Client: The target is a hemoglobin-like protein from Corynebacterium callunae. Its site is largely helical, with aromatic side chains and a methionine among charged residues.

The target sequence: MTVPENFYDAVGGEETFSLIVHRFYEQVRTDDILGPMYPPDDWEGAEQRLKMFLAQYWGGPSDYSEQRGHPRLRMRHAHFPIGVTAAQRWLELMDKAMQDVDITPEQHEAIWDHMLRVADMLINSNPDPHEKR

The starting binder, a 79-residue minibinder: MESAEERELREMAEEVRERRQEALEAEAEFKAFLARAGDSEEDEEEYEYLEDRLNAAWSKVDIMKLVYLEKRREYERRQ

A model of the two together, with the target as the first chain:
């Protein structure tokens, strides 16, 4: 089935996803659970990768697949699984990041439902999922 | 009995369900791969392929569901 309109552009495109992702990582950098999971010199990279992931997912630019980071690193994080507590914190900070974004309630719900799936994947199948999500 | 618009909504819902089954199958394959994968170049290539396939499958489900829900909402508002 075809998409009648580009959802990425309909929600505000790069501006909307940049805002959400920036707000998210501002919180993550100082979070006692999530912060230590990131290399201290990769914050800008982590932010860019998540932004590209969301953009590609919702029909925007397709740069994520070409720029998402080293697969070996992503595959090896399966030995250090993200627990339920970390996934819950991830959702908590993402929920705050999505507050007051200029999108409709239906658009908000759709993006949030995807975030729930991302968090579930964090628990169940992961190398470092937020670098590819 | 069933109007053309009602038939279209039913067919869209079925299409979403079918794409969801495909996404769940892609997810199961990805998880099975992760359980058996090593660190070879072939495994790295397979990882990227399965990751792309999984994300594309769920993106299709999510976007098609939005289209369906919007069309259903418009139909129900006119009833």
């Amino acid at each position: 089935m075809t998409v009648p309109e580009n959802f990425y552009d309909a929600v505000g495109g790069e501006e909307t996803f940049s805002l959400i992702v920036h707000r998210f990582y501002e919180q993550v950098r100082t979070d006692d659970i999530l912060g230590p999971m990131y290399p201290p010199d990769d914050w800008e990279g982590a932010e860019q990768r998540l932004k590209m992931f969301l953009a590609q997912y919702w029909g925007g630019p397709s740069d994520y697949s070409e720029q998402r980071g080293h697969p070996r690193l992503r595959m090896r994080h399966a030995h250090f699984p993200i627990g339920v507590t970390a996934a819950q914190r991830w959702l908590e900070l993402m929920d705050k990041a999505m507050q007051d974004v200029d999108i409709t309630p239906e658009q908000h719900e759709a993006i949030w439902d995807h975030m729930l799936r991302v968090a579930d994947m964090l628990i169940n199948s992961n190398p470092d999922p937020h670098e590819k999500r | 009995m069933e109007s053309a618009e009602e038939r279209e909504l039913r067919e869209m819902a079925e299409e979403v369900r079918e794409r969801r089954q495909e996404a769940l199958e892609a997810e199961a394959e990805f998880k099975a791969f992760l359980a058996r994968a090593g660190d070879s170049e072939e495994d790295e290539e397979e990882y990227e392929y399965l990751e792309d396939r999984l994300n594309a499958a769920w993106s299709k489900v999510d976007i098609m569901k939005l289209v369906y829900l919007e069309k259903r909402r418009e139909y129900e508002r006119r009833q």

Consultant: The structures here are modelled, so every effect on binding is a prediction and not a measurement.

Client: The first step changes Asp62 to Trp in binder helix 2. The aspartate hydrogen-bonds to target Tyr57, touches target Trp58 and forms a salt bridge with Arg117.

Consultant: Predicted affinity is far lower. The binder shifts, and the tryptophan reaches target Glu109, Ala110 and Asp113 but loses Tyr57 and Arg117. A bulky ring probably cannot replace those polar links.

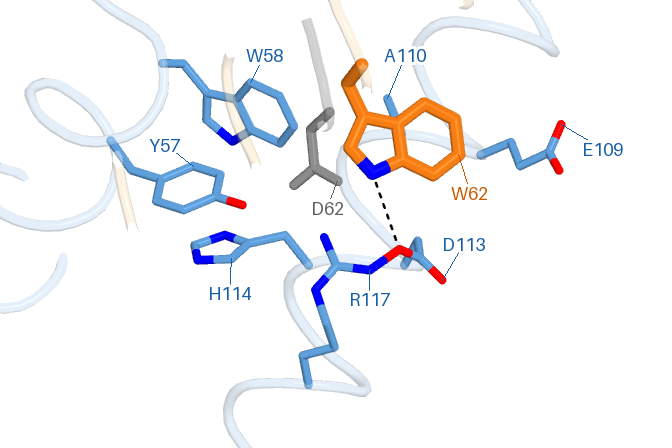
Asp62 to Trp, old side chain gray and new orange, with target residues including Tyr57, Asp113 and Arg117 in blue. Each close-up shows one of several predicted models, with close polar atoms joined by dashes; the text follows the consensus of the predictions, so the two can differ.

Client: What about Arg73 to Gln, further along helix 2? The arginine pairs with target Glu106.

Consultant: That is predicted to be harmless, though the parent sequence stays. Glutamine only grazes Glu106, suggesting this salt bridge is dispensable.

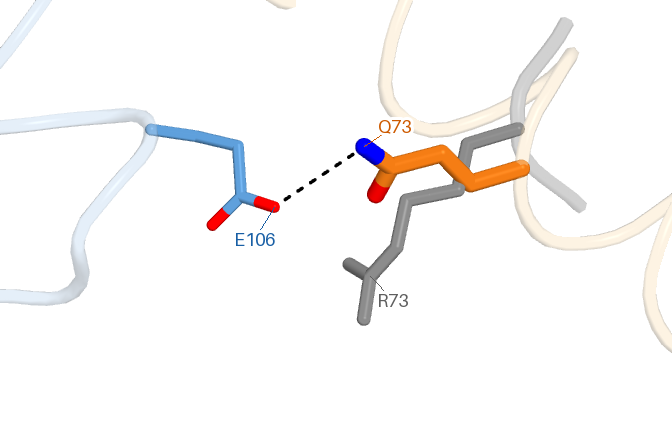
Arg73 to Gln beside target Glu106.

Client: And Asp52 to Lys, where helix 2 forms a salt bridge with target Arg68?

Consultant: It underperforms in silico. The pose moves and lysine merely brushes target Ser65, perhaps repelled by Arg68.

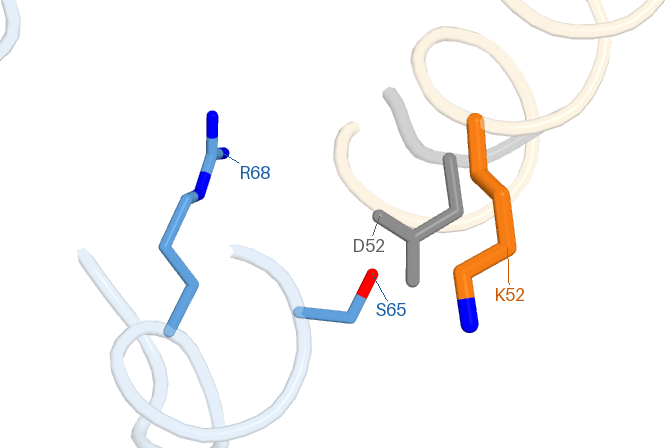
Asp52 to Lys with target Ser65 and Arg68.

Client: Back at the aspartate that meets target Tyr57, Trp58 and Arg117, what does Asp62 to Leu do?

Consultant: It is predicted to diminish binding sharply, and no reliable complex emerges. Leucine is close to aspartate in size, so the missing carboxylate is the likely cause.

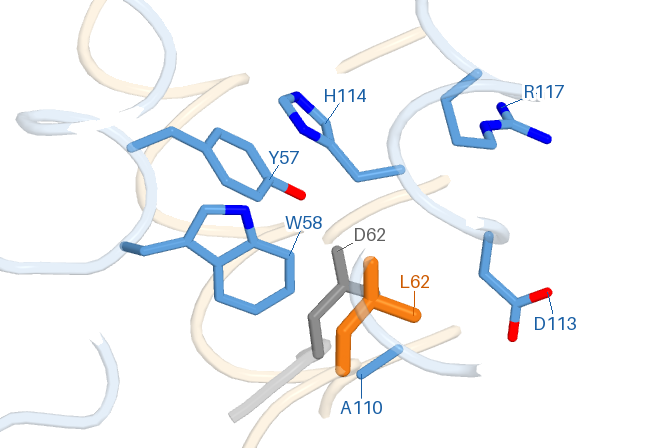
Asp62 to Leu among target Tyr57, Trp58 and Arg117.

Client: Next come Glu51 to Asp and Ser59 to Val, both in helix 2. The glutamate pairs with target Arg68 and Arg74, while the serine hydrogen-bonds to target Tyr57.

Consultant: Together they are predicted to be very harmful, leaving the binder's placement uncertain. Aspartate may reach too short, or branched valine may fit poorly, but their effects cannot be separated.

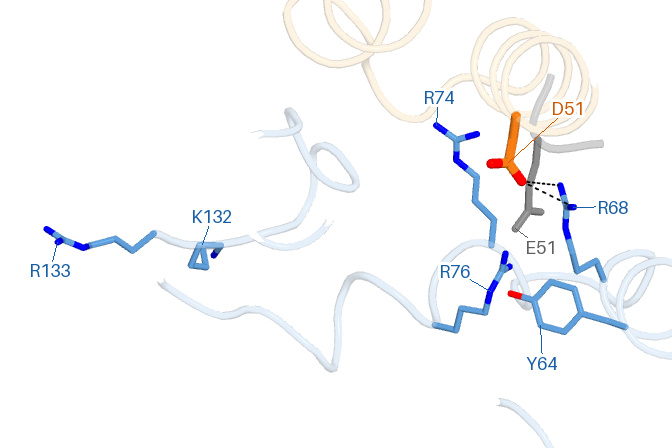
Glu51 to Asp with target Tyr64, Arg68 and Arg74.

Client: Suppose that arginine-binding position goes from Glu51 to Lys, alongside Glu15 to Asn, off the interface in helix 1?

Consultant: Predicted affinity is lower. Lysine settles against target Met121 as the binder moves, and binder Glu44 loses target Pro71 and Arg72. Charge reversal is the likelier culprit, though it is not isolated.

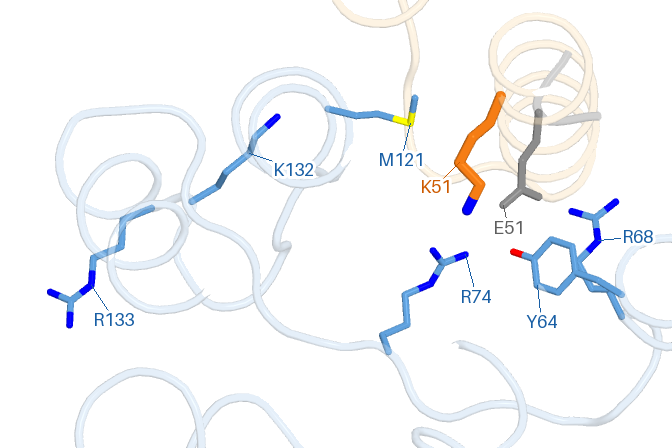
Glu51 to Lys with target Arg68, Arg74 and Met121.

Client: How about Tyr47 to Lys? That helix 2 ring rests on target Arg74 and Met75.

Consultant: This step is predicted to diminish binding. Lysine finds no lasting partner and neighbouring contacts rearrange. A positive charge probably suits that arginine and methionine less than a ring does.

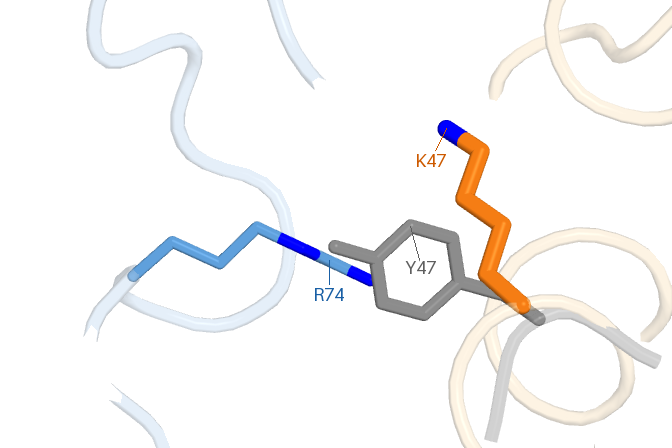
Tyr47 to Lys near target Arg74, with the old binder overlaid on the new pose.

Client: Then Leu34 to Ile with Glu51 to Arg? The helix 1 leucine touches target Ser125 and Pro127, and the glutamate holds target Arg68 and Arg74.

Consultant: The pair underperforms in silico. In a shifted pose, isoleucine keeps only Ser125 and arginine skims target Tyr64. Position 51 seems to prefer glutamate, although each replacement has a companion substitution.

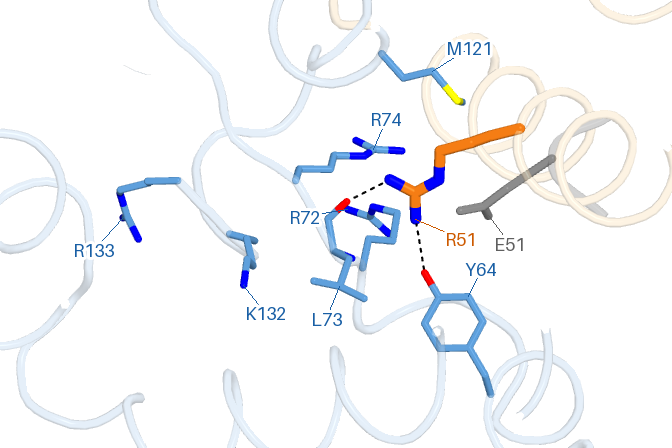
Glu51 to Arg with target Tyr64, Arg74 and Met121.

Client: What of Ala26 to Val with Glu44 to Leu? The helix 1 alanine has no stable contact, and the helix 2 glutamate touches target Pro71 and pairs with Arg72.

Consultant: Predicted affinity is higher, and both enter the parent sequence. Leucine lies against target Pro71, Arg72 and Met75, while binder Asp39 takes up a salt bridge to Arg72. Valine stays off the target, so the added nonpolar contact plausibly explains the gain.

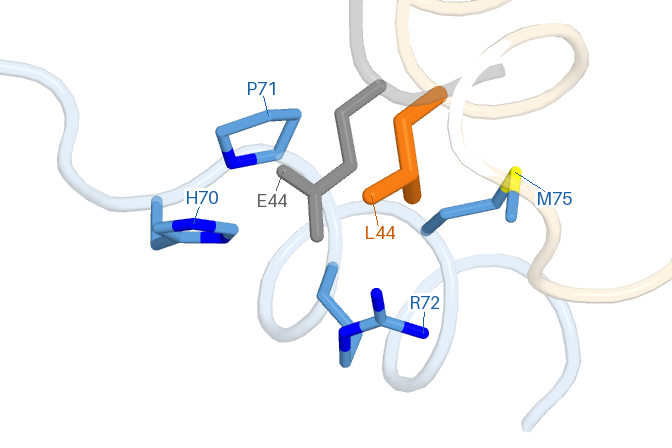
Glu44 to Leu with target Pro71, Arg72 and Met75.

Client: Now Leu34 to Tyr with Lys71 to Ser? The leucine's backbone hydrogen-bonds to target His79, and the helix 2 lysine has no regular partner.

Consultant: They are predicted to be harmful. Tyrosine bonds to the backbone of target Ala78 and His79 and touches Ser125, while serine stays unengaged. These contacts do not explain the loss.

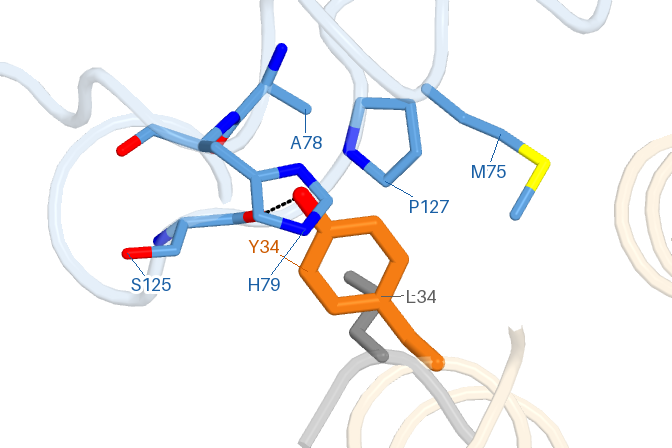
Leu34 to Tyr with target Ala78, His79 and Ser125.

Client: What happens with Leu44 to Glu alone, reverting the residue on target Pro71, Arg72 and Met75?

Consultant: Predicted affinity is lower. Glutamate regains its Arg72 salt bridge but gives up Met75, and binder Glu41 loses its own bridge to Arg72. This isolates leucine's advantage in this setting, probably from nonpolar packing.

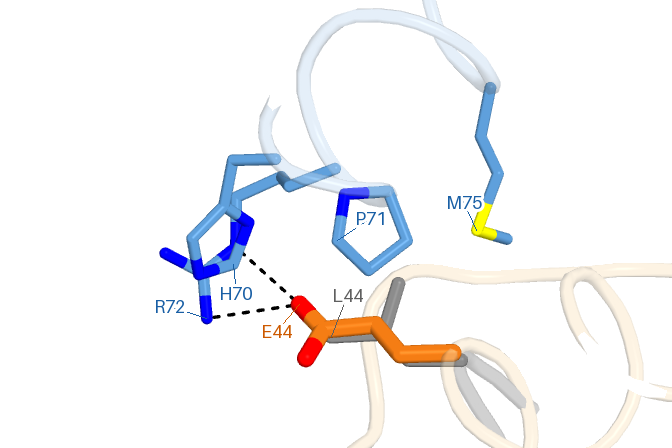
Leu44 to Glu with target Pro71, Arg72 and Met75.

Client: And binder Trp58 to Ile with Arg73 to Asp? This helix 2 tryptophan lies against target Tyr57 and Arg117, and the arginine pairs with target Glu106.

Consultant: The combination badly underperforms in silico, with no dependable pose. Losing the broad ring, placing an acid near Glu106, or both could be responsible.

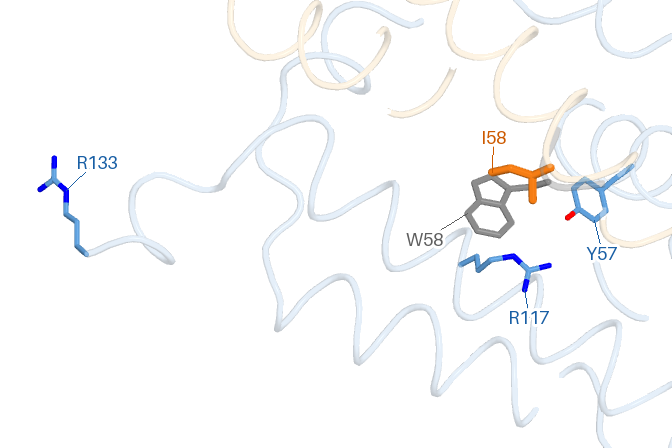
Binder Trp58 to Ile with target Tyr57 and Arg117.

Client: What about Leu44 to Glu with Ser59 to Phe? The leucine covers target Pro71, Arg72 and Met75, and the serine bonds to target Tyr57.

Consultant: This is predicted to boost binding, and both substitutions carry forward. Phenylalanine keeps the backbone hydrogen bond and contacts target Tyr57 and Trp58, while glutamate bonds to target His70. Binder Lys31 and Glu51 also gain links to target Asp120 and Tyr64, respectively. Since the reversion alone is unfavorable, the aromatic ring probably supplies the benefit.

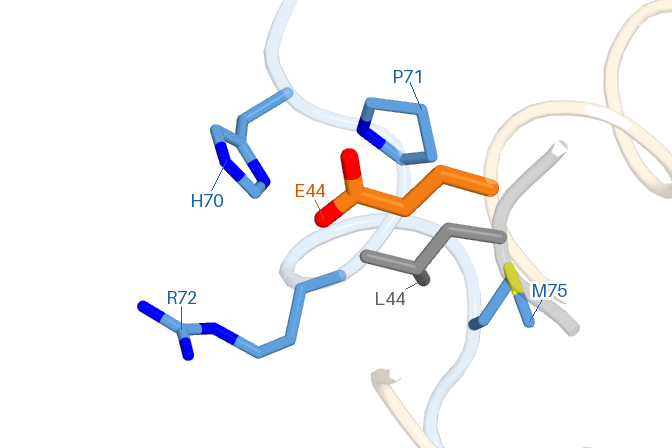
Leu44 to Glu with target His70, Pro71 and Arg72.

Client: Next, Asp52 to Ser with Leu66 to Tyr? The aspartate pairs with target Arg68, and the helix 2 leucine touches target Phe7, Glu106 and Ala110.

Consultant: Predicted affinity is about unchanged, so the parent sequence stands. The pose shifts, serine loses Arg68, and tyrosine trades Ala110 for a hydrogen bond to target Gln107. Either the salt bridge matters little or new contacts offset its loss.

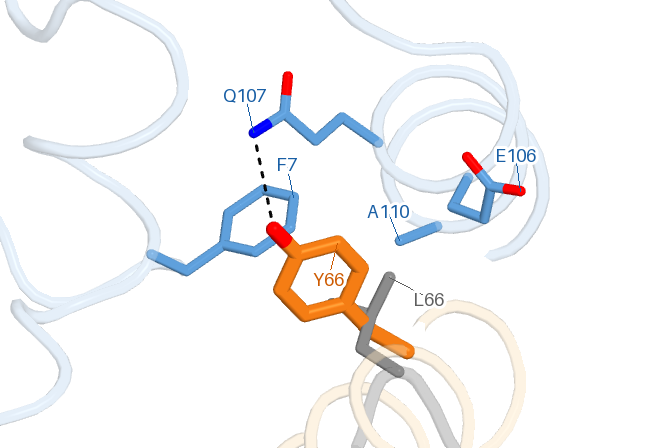
Leu66 to Tyr with target Phe7, Glu106, Gln107 and Ala110.

Client: How does Leu54 to Tyr fare? That helix 2 leucine only just reaches target Met121.

Consultant: It outperforms the parent sequence in silico and is kept. Tyrosine sits against Met121, and the longer ring likely fills a gap, since aromatics pair well with methionine.

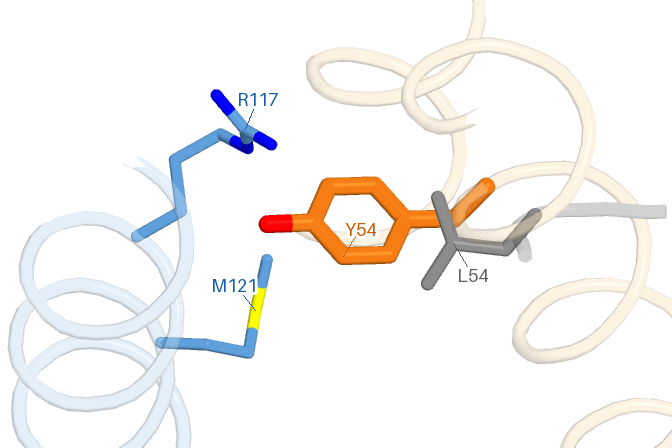
Leu54 to Tyr with target Arg117 and Met121.

Client: And Lys31 to Tyr with Asp62 to Glu? The helix 1 lysine pairs with target Asp120 and touches Met121 and Asn124. The aspartate still meets target Tyr57, Trp58 and Arg117.

Consultant: Predicted affinity is much lower. The binder shifts, and tyrosine keeps lysine's neighbours, with a hydrogen bond replacing the salt bridge. Glutamate loses Tyr57 and Arg117 and approaches the like charge of target Asp113. Its extra length may be the problem, though tyrosine could contribute.

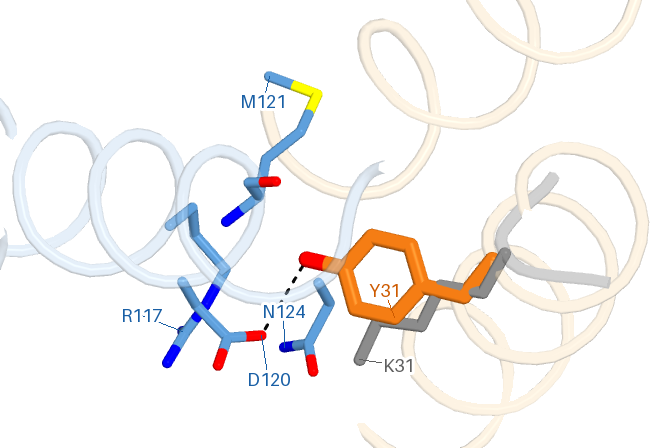
Lys31 to Tyr with target Asp120, Met121 and Asn124.

Client: What about Phe59 to Met, replacing the ring on target Tyr57 and Trp58?

Consultant: It is predicted to be harmful. Methionine retains Tyr57 but loses target Trp58, and the shifted binder lets go of target Tyr64. A ring apparently spans the two aromatics better than a flexible chain.

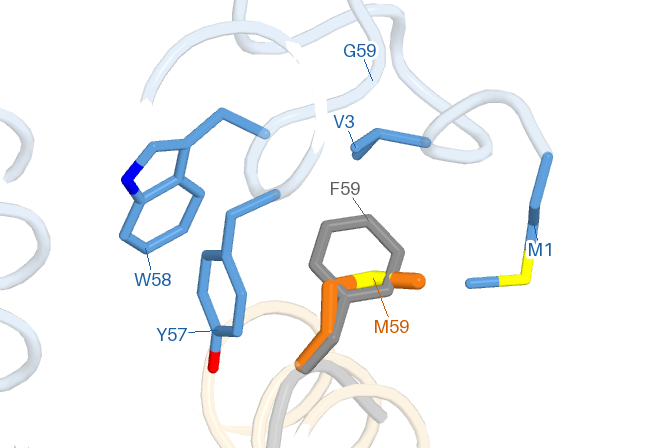
Phe59 to Met with target Tyr57 and Trp58.

Client: And Asn55 to Leu with Asp62 to Met? The helix 2 asparagine touches target Tyr57, and the aspartate links to target Tyr57 and Arg117.

Consultant: They are predicted to diminish binding greatly, and the binder cannot be placed with confidence. Losing the carboxylate would fit the other results at position 62, but leucine's share is unknown.

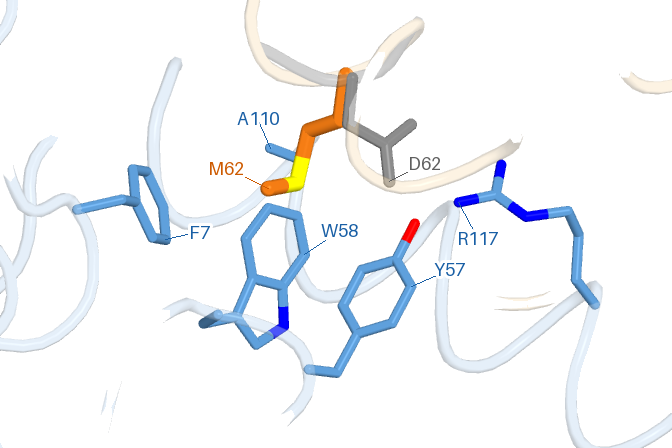
Asp62 to Met with target Tyr57, Trp58 and Arg117, the variant overlaid on the earlier design's pose.

Client: Which design comes out best overall?

Consultant: The one carrying Ala26 to Val, Leu54 to Tyr and Ser59 to Phe, with position 44 back at glutamate. It far outperforms the start in silico, and its modelled interface is confident, though binder Val26 has no demonstrated role.

Its sequence: MESAEERELREMAEEVRERRQEALEVEAEFKAFLARAGDSEEDEEEYEYLEDRYNAAWFKVDIMKLVYLEKRREYERRQ

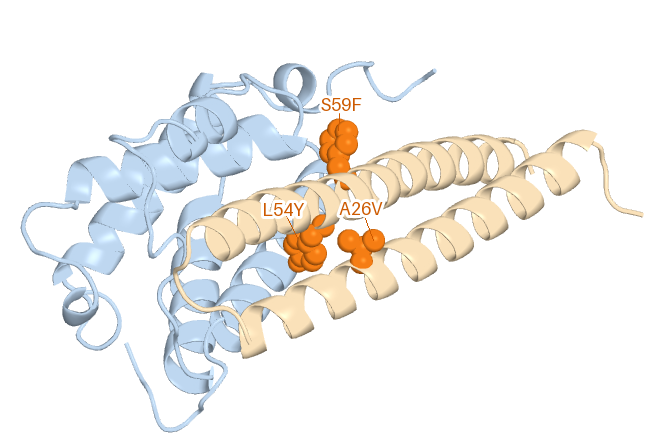
The final complex, target pale blue and binder pale orange, with side chains that differ from the start as orange spheres.

Client: So what does this target want from a binder?

Consultant: The predictions favor an interface carried mainly by helix 2. Above all, they favor aspartate at binder position 62, linking target Tyr57 and Arg117, since every variant replacing it fares far worse. Around it they favor aromatics: binder Phe59 on target Tyr57 and Trp58, binder Tyr54 on target Met121, and probably binder Trp58 on target Arg117.

Binder Glu51 appears to suit target Arg68 and Tyr64. Leucine beats glutamate at binder position 44 in the one direct comparison, although the best design does without it. There is some latitude at binder position 73, which accepts glutamine, and at 52 and 66, which accept serine and tyrosine together. The predictions argue against positive charges at binder positions 47, 51 and 52, near the target's arginines, and against trading the short acid at 62 for anything longer or nonpolar.